Fitting a nanobody to a TfoX family protein

A phenylalanine on a loop is the landmark of this site on a TfoX family protein from Hyphomicrobiales. Near it lie methionines and tyrosines, which offer a binder greasy surfaces and hydrogen bond partners. Every structure and binding effect here comes from computation, not measurement.

The target, possibly one domain of the protein: MDDGTIELLREFCEPLGPVAFKRMFGGWGLMAEGRMFALVAGDVLHFKVDDESAGFYEARGLERFAYTTKGGRRTVMSYARAPEEVFDDPDAFAERAQAAIAAARRTALAAAEPRRRARRPAFPVE

The starting nanobody: QVQLQESGGGLVQPGGSLRLSCAASGTDFSKHIMGWYRQAPGKERELVASILTDVMTSYAESVEGRFTISRDNVKNTLYLQMNSLKPEDTAMYYCRDIDTNSWGQGTQVTVSS

Computed backbone of the complex, before any changes:
């Protein structure tokens, strides 16, 4: 993703409060409140998703970032491809970015909760 | 509650190697971006290595070519292989789940003759 587009994203992030842009993986990680909420990898912007927010992306056929391990297991990351309008519409960007910040916040709150009753999820949360 | 537990630190001579481990419990971190950080005395905590996929990794310039981050998603464990260690690598090393801002308690690495 070229420098001009990154600068545009910096401008689009201004209404969101403090956002840190970190060089990572040959691209960028966008962080708010100490957590990553967006990822630029392979020149594609992705937003953090959780179970509550995933429906937006699924309904639009916007794929999640996924990879196959050397052992052949497919792993789907909790980041989904941004809709194209976010690059031309700062309000659309802000809406998706705020949803991603909220998804990251919900994920972190679940991770920080005191031990719950015997859970055996794919996330062995205490 | 998510817990991150580092291990594998210790005292090693310059040029030596160590392998750090970070065992995660309470979450399946395979879907998360993970990183190793370090903090030397009198310095700010700095990102050393991060991992998105099995092959999409990034490193601080000071450790590139010497350190390797990896993870085992079946064991829910993050690794840092540290080769060709230098006294400048002396620090407390921390595992971080970058998606949730969860941190381990750290493991000390001391490189000294």
């Amino acid at each position: 993703m070229d420098d001009g587009t990154i600068e545009l994203l910096r401008e689009f992030c201004e209404p969101l409060g403090p956002v840190a842009f970190k060089r990572m993986f040959g691209g960028w990680g966008l962080m708010a409140e100490g957590r990553m909420f967006a990822l630029v990898a392979g020149d594609v912007l992705h937003f953090k998703v959780d179970d509550e927010s995933a429906g937006f992306y699924e309904a639009r056929g916007l794929e999640r970032f996924a990879y196959t391990t050397k052992g052949g297991r497919r792993t789907v990351m909790s980041y989904a491809r941004a809709p194209e309008e976010v690059f031309d519409d700062p309000d659309a960007f802000a809406e998706r970015a705020q949803a991603a910040i909220a998804a990251a916040r919900r994920t972190a709150l679940a991770a920080a909760e005191p031990r719950r009753r015997a859970r055996r999820p794919a996330f062995p949360v205490e | 509650q998510v817990q991150l537990q580092e291990s594998g630190g210790g005292l090693v001579q310059p040029g030596g190697s160590l392998r750090l481990s970070c065992a995660a419990s309470g979450t399946d971190f395979s879907k998360h971006i993970m990183g190793w950080y370090r903090q030397a005395p009198g310095k700010e905590r700095e990102l050393v290595a991060s991992i998105l996929t099995d092959v999409m990794t990034s490193y601080a310039e000071s450790v590139e070519g010497r350190f390797t981050i990896s993870r085992d998603n079946v064991k829910n464990t993050l690794y840092l292989q540290m080769n060709s260690l230098k006294p400048e690598d002396t620090a407390m090393y921390y595992c971080r789940d970058i998606d949730t801002n969860s941190w381990g308690q750290g493991t000390q690495v001391t490189v000294s003759s």

Numbering is sequential along each chain, without an antibody scheme. Each step mutates the nanobody's parent sequence, the best design so far, and is compared with it.

1. Problem: Is the N101→F variant predicted to bind more tightly than the parent sequence? Solution: No, far less tightly. This CDR3 residue keeps its contact with target G34 and adds R35, but binder I98 loses its backbone hydrogen bond to target M36, and binder T100 leaves target A108. The ring may displace the loop.

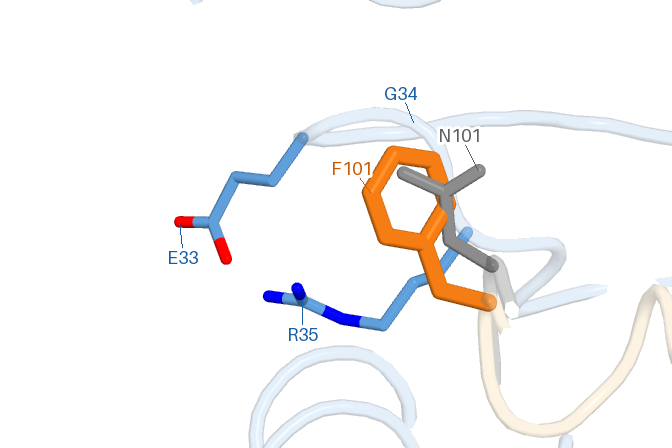
N101→F near target G34 and R35, with the old side chain gray, the new one orange and target residues blue. These views use one predicted model apiece and draw its polar contacts as dashes; some don't hold up in repeat predictions, and the text doesn't count them.

2. Problem: Is T27→S a stronger or a weaker binder in the model? Solution: Much weaker. Neither side chain at this CDR1 position touches the target consistently, and binder L52 even gains target M77. The contacts don't explain the drop.

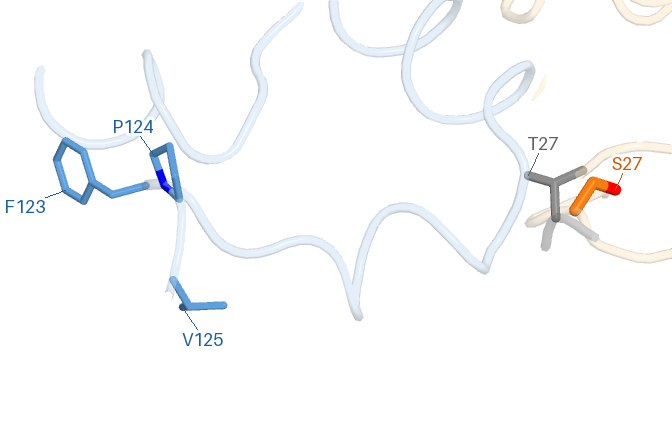
T27→S with target F123, P124 and V125.

3. Problem: Is L52→Y worth making? Solution: Probably not; binding is predicted to fall sharply. The CDR2 leucine nestles among target F25, L39 and F65, while the tyrosine variant cannot be placed reliably. A larger ring with a polar tip may not fit this hydrophobic patch.

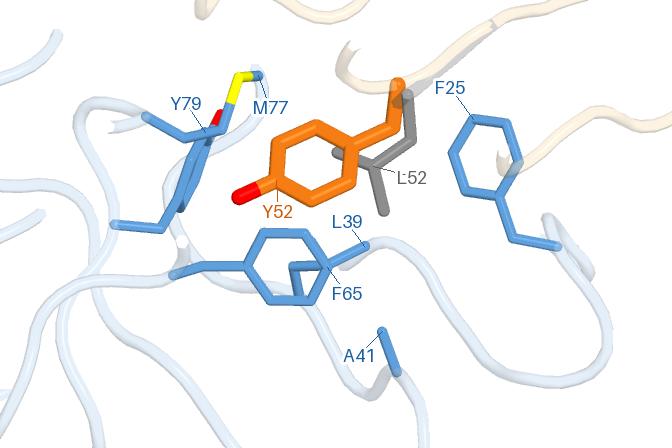
L52→Y, laid onto the earlier pose, with target F25, L39 and F65.

4. Problem: Does N101→Y tighten predicted binding? Solution: No, it loosens it. Tyrosine trades target G34 for R35, A104, T107, A108 and a hydrogen bond to the M36 backbone. Yet binder I98 loses its hold on M36, and binder T100 again leaves A108. Both rings seem to gain contacts at their neighbors' expense.

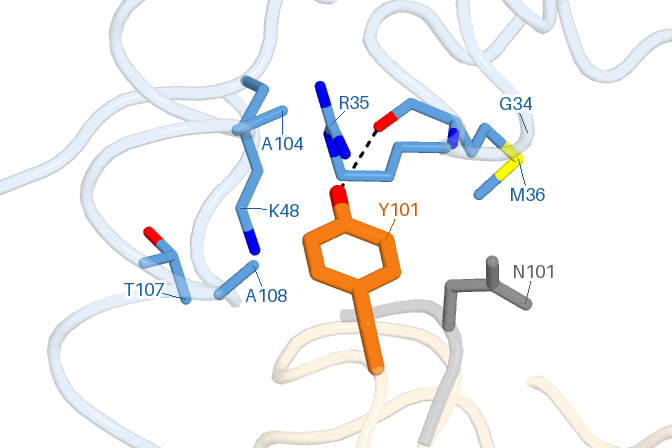
N101→Y with target R35, M36, A104, T107 and A108.

5. Problem: Which better describes D54→L, stronger or weaker? Solution: Much weaker, by prediction. The CDR2 aspartate rests against target Y67, and leucine adds T69, while binder Q1 loses its backbone bond to target E113. Extra hydrophobic bulk may suit this fairly polar stretch poorly.

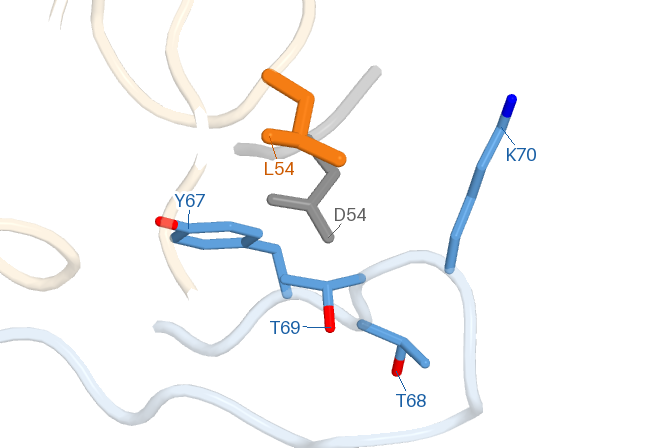
D54→L with target Y67 and T69.

6. Problem: Would R96→Y pay off? Solution: Probably not; predicted binding falls. The CDR3 arginine hydrogen-bonds to the backbone of target G34, which tyrosine only grazes. The backbone bond from binder I98 to target M36 also goes. Arginine's long reach probably helps anchor the loop.

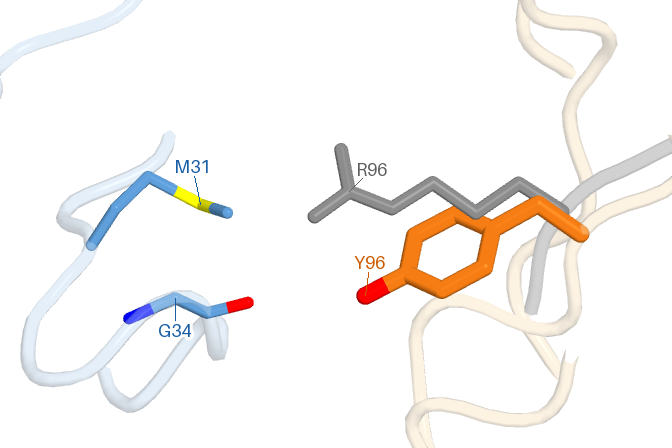
R96→Y with target M31 and G34.

7. Problem: Should we expect D54→Y to bind more tightly? Solution: No, far less tightly. Position 54 moves from target Y67 to T68, T69 and K70, and the pose shifts. Despite gains elsewhere in CDR2, binder I33 and S50 lose target F25. Accommodating the ring appears to disturb the hydrophobic center.

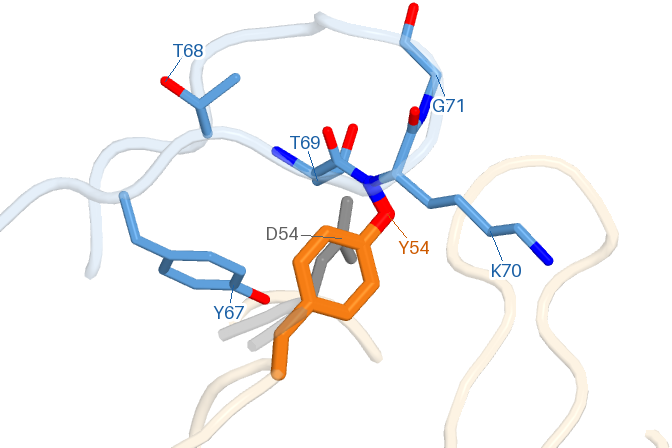
D54→Y with target Y67, T68, T69 and K70.

8. Problem: Does K31→A come out stronger or weaker in the model? Solution: Stronger, and it becomes the parent sequence. The CDR1 lysine only brushes target V76, M77 and S78, and alanine's contacts are similarly faint. Binder L52 gains target M77, although several polar links go, including the salt bridge from binder D99 to target K48. A short, uncharged residue may simply sit more easily beside this strand.

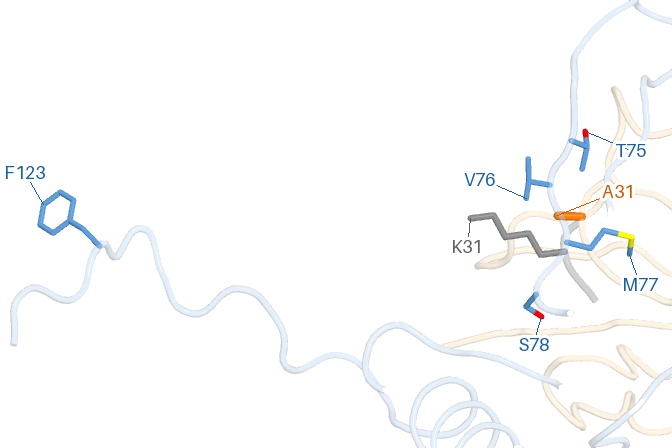
K31→A with target T75, V76, M77 and S78.

9. Problem: Are S30→G and D54→I worth making together? Solution: Probably not; a large loss of binding is predicted. In CDR1, glycine keeps a backbone bond to target Y67 but lacks serine's hydrogen bond to R73. Isoleucine touches target Y67 and T69, giving up the bond that aspartate makes to the K70 backbone in this parent. Either mutation could be responsible.

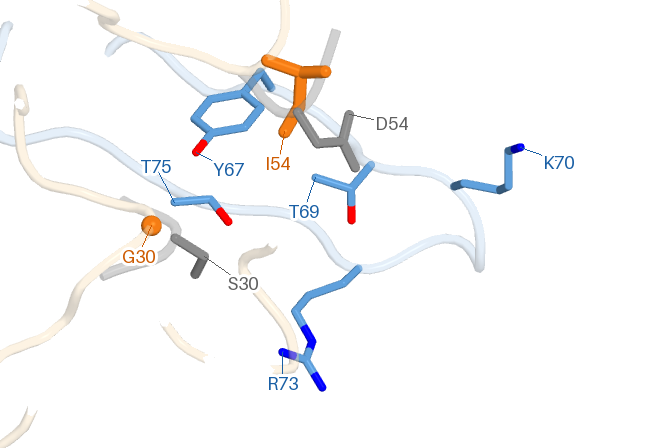
S30→G and D54→I with target Y67, T69, K70 and R73.

10. Problem: Is D54→P predicted to bind more tightly? Solution: No, about as tightly, so the parent sequence stays. Proline exchanges target T69 and K70 for Y67, and the salt bridge from binder D99 to target K48 returns. These changes may roughly cancel.

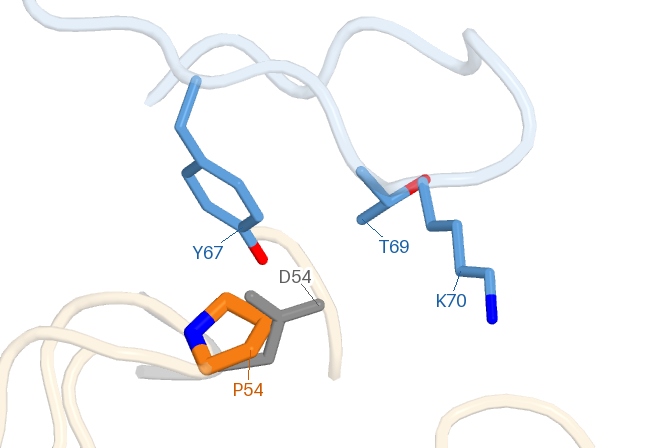
D54→P with target Y67, T69 and K70.

11. Problem: Do V55→T and S58→T make a stronger or a weaker binder? Solution: A stronger one, by prediction, and both are carried forward. In CDR2, position 55 loses a faint contact with target K70, while position 58 goes from lying against target M24 and F25 to hydrogen-bonding with the F25 backbone. Binder A31 now touches target M77 and pairs backbones with S78. Neither mutation is tested alone, so the credit belongs to the pair.

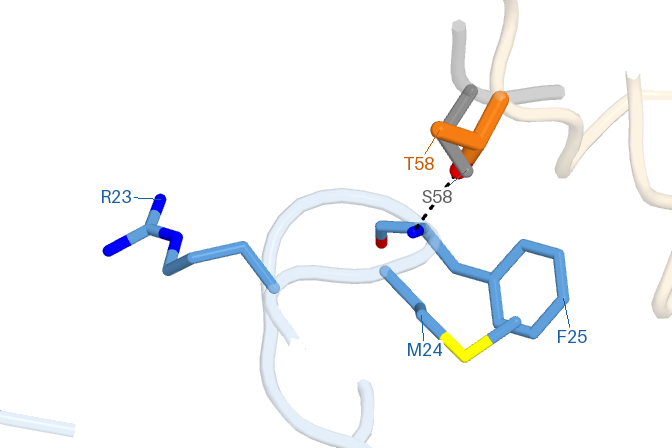
S58→T with target R23, M24 and F25.

12. Problem: Is I33→L worthwhile? Solution: Probably not; predicted binding drops steeply. This CDR1 residue keeps target F25 and M36 but swaps Y79 for M24, and binder A31 loses its bonds to target S78. The two side chains are isomers, so shape probably matters more here than greasiness.

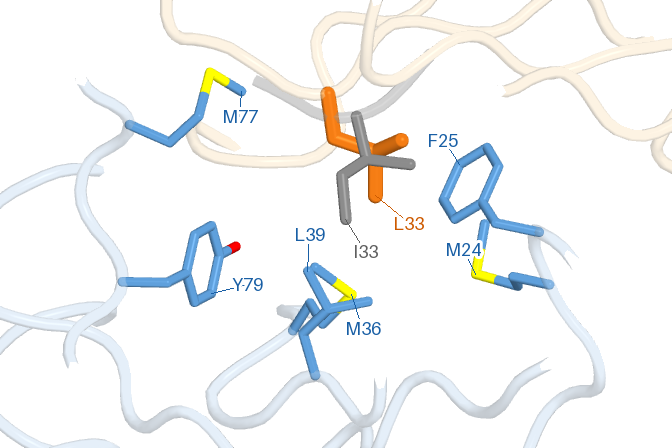
I33→L with target M24, F25, M36 and Y79.

13. Problem: Does S50→D bind more tightly in the model? Solution: No, far less tightly. The CDR2 serine sits against target F25. Aspartate instead bonds to that residue's backbone and touches M24, while binder A31 loses target M77 and S78. Burying a charge here likely costs more than the hydrogen bond repays.

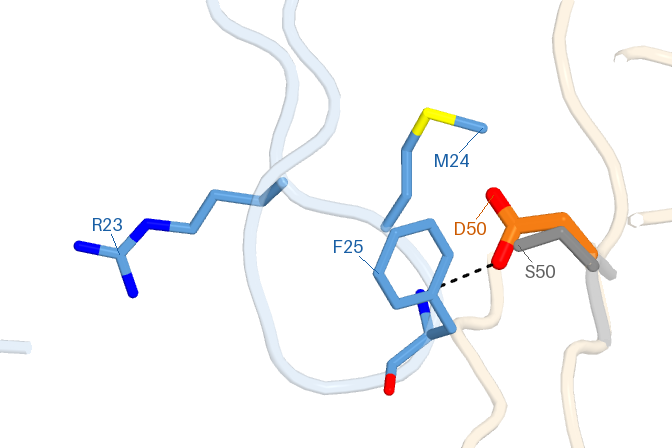
S50→D with target M24 and F25.

14. Problem: Is I98→T expected to be stronger or weaker? Solution: Neither; it is about equivalent and is not kept. Both residues at this CDR3 position touch target M31 and M36 and pair backbones with M36. Threonine branches like isoleucine, which may be enough to preserve the fit.

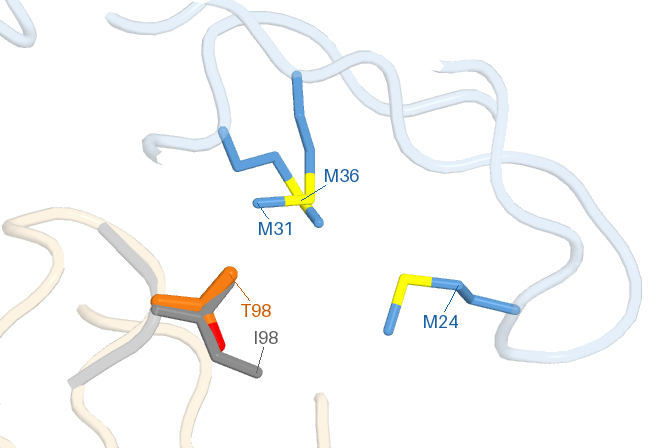
I98→T with target M31 and M36.

15. Problem: Is it worth combining A31→K with T53→S? Solution: Probably not; binding is predicted to fall a long way. Lysine only skims target V76, M77 and S78, losing alanine's bonds to S78. In CDR2, serine keeps target Y67 but loses F65, plausibly for want of a methyl group. Step 8 makes lysine a suspect, but both may contribute.

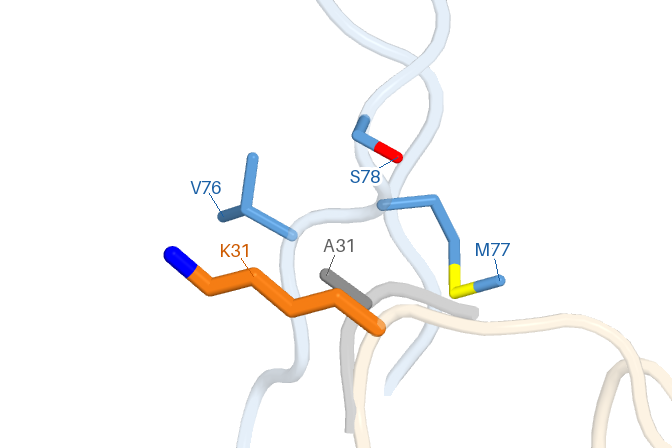
A31→K with target V76, M77 and S78.

16. Problem: With T55 and T58 in place, does D54→P tighten predicted binding? Solution: Yes, and it joins the parent sequence. Proline gives up a hydrogen bond to the target K70 backbone and rests against Y67, while binder I33 gains target L39. Its compact, rigid ring may steady CDR2. The same mutation was neutral in step 10, so its value seems to depend on its neighbors.

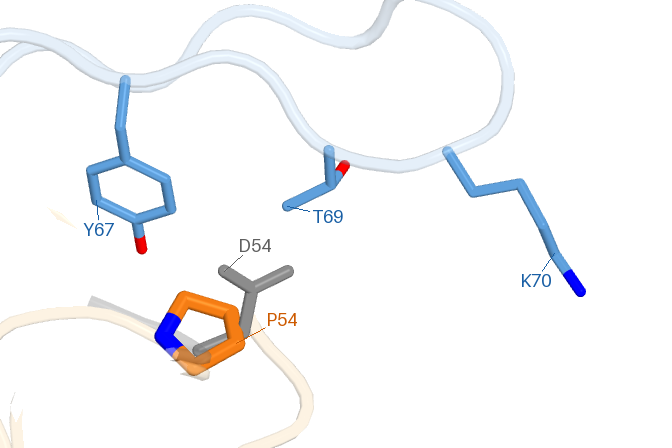
D54→P with target Y67, T69 and K70.

17. Problem: Do A31→R and I33→V give a stronger or a weaker predicted binder? Solution: A much weaker one, in a different pose. Arginine leaves target M77 and S78 for R106 and L109. Valine leaves target F25, M36, L39 and Y79 for Q98. Added bulk at 31, lost bulk at 33, or both may dislodge CDR1.

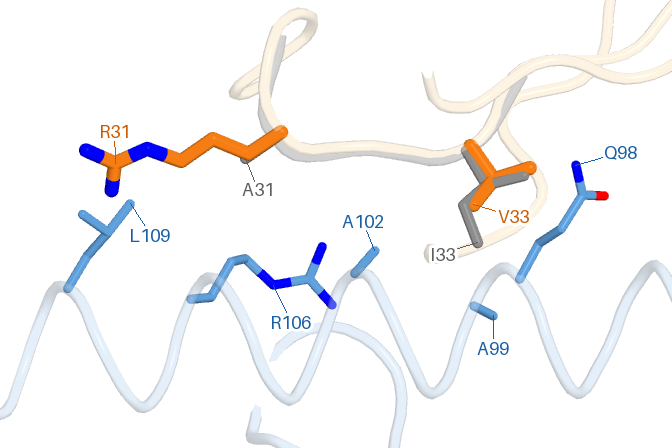
A31→R and I33→V with target Q98, R106 and L109, the old binder laid onto the new pose.

The best design comes from step 16 and carries K31→A, D54→P, V55→T and S58→T. Its interface is modelled with confidence, and it is predicted to bind far better than the start.

The final nanobody: QVQLQESGGGLVQPGGSLRLSCAASGTDFSAHIMGWYRQAPGKERELVASILTPTMTTYAESVEGRFTISRDNVKNTLYLQMNSLKPEDTAMYYCRDIDTNSWGQGTQVTVSS

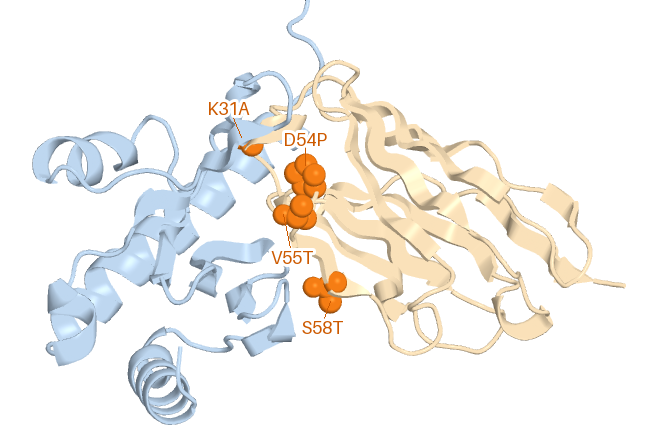
The final complex, with the target pale blue, the binder pale orange and the changed side chains as orange spheres.

What does this target want? The predictions favor closely fitted hydrophobic side chains around its F25: isoleucine at binder position 33 and leucine at 52, beside a small, neutral serine at 50. They favor alanine at 31, whose backbone pairs with target S78, and proline at 54 against target Y67, given the threonine pair at 55 and 58. Threonine is also preferred at 27, for reasons unclear.

In CDR3, they favor arginine at 96 and asparagine at 101, both meeting target G34, while 98 accepts isoleucine or threonine against target M36. Binder D99, bridging to target K48, and T100, against the target's helix, complete the modelled interface but were never varied.

The predictions disfavor aromatic rings at binder positions 52, 54, 96 and 101, leucine at 33 or 54, a negative charge at 50 and long, positive side chains at 31.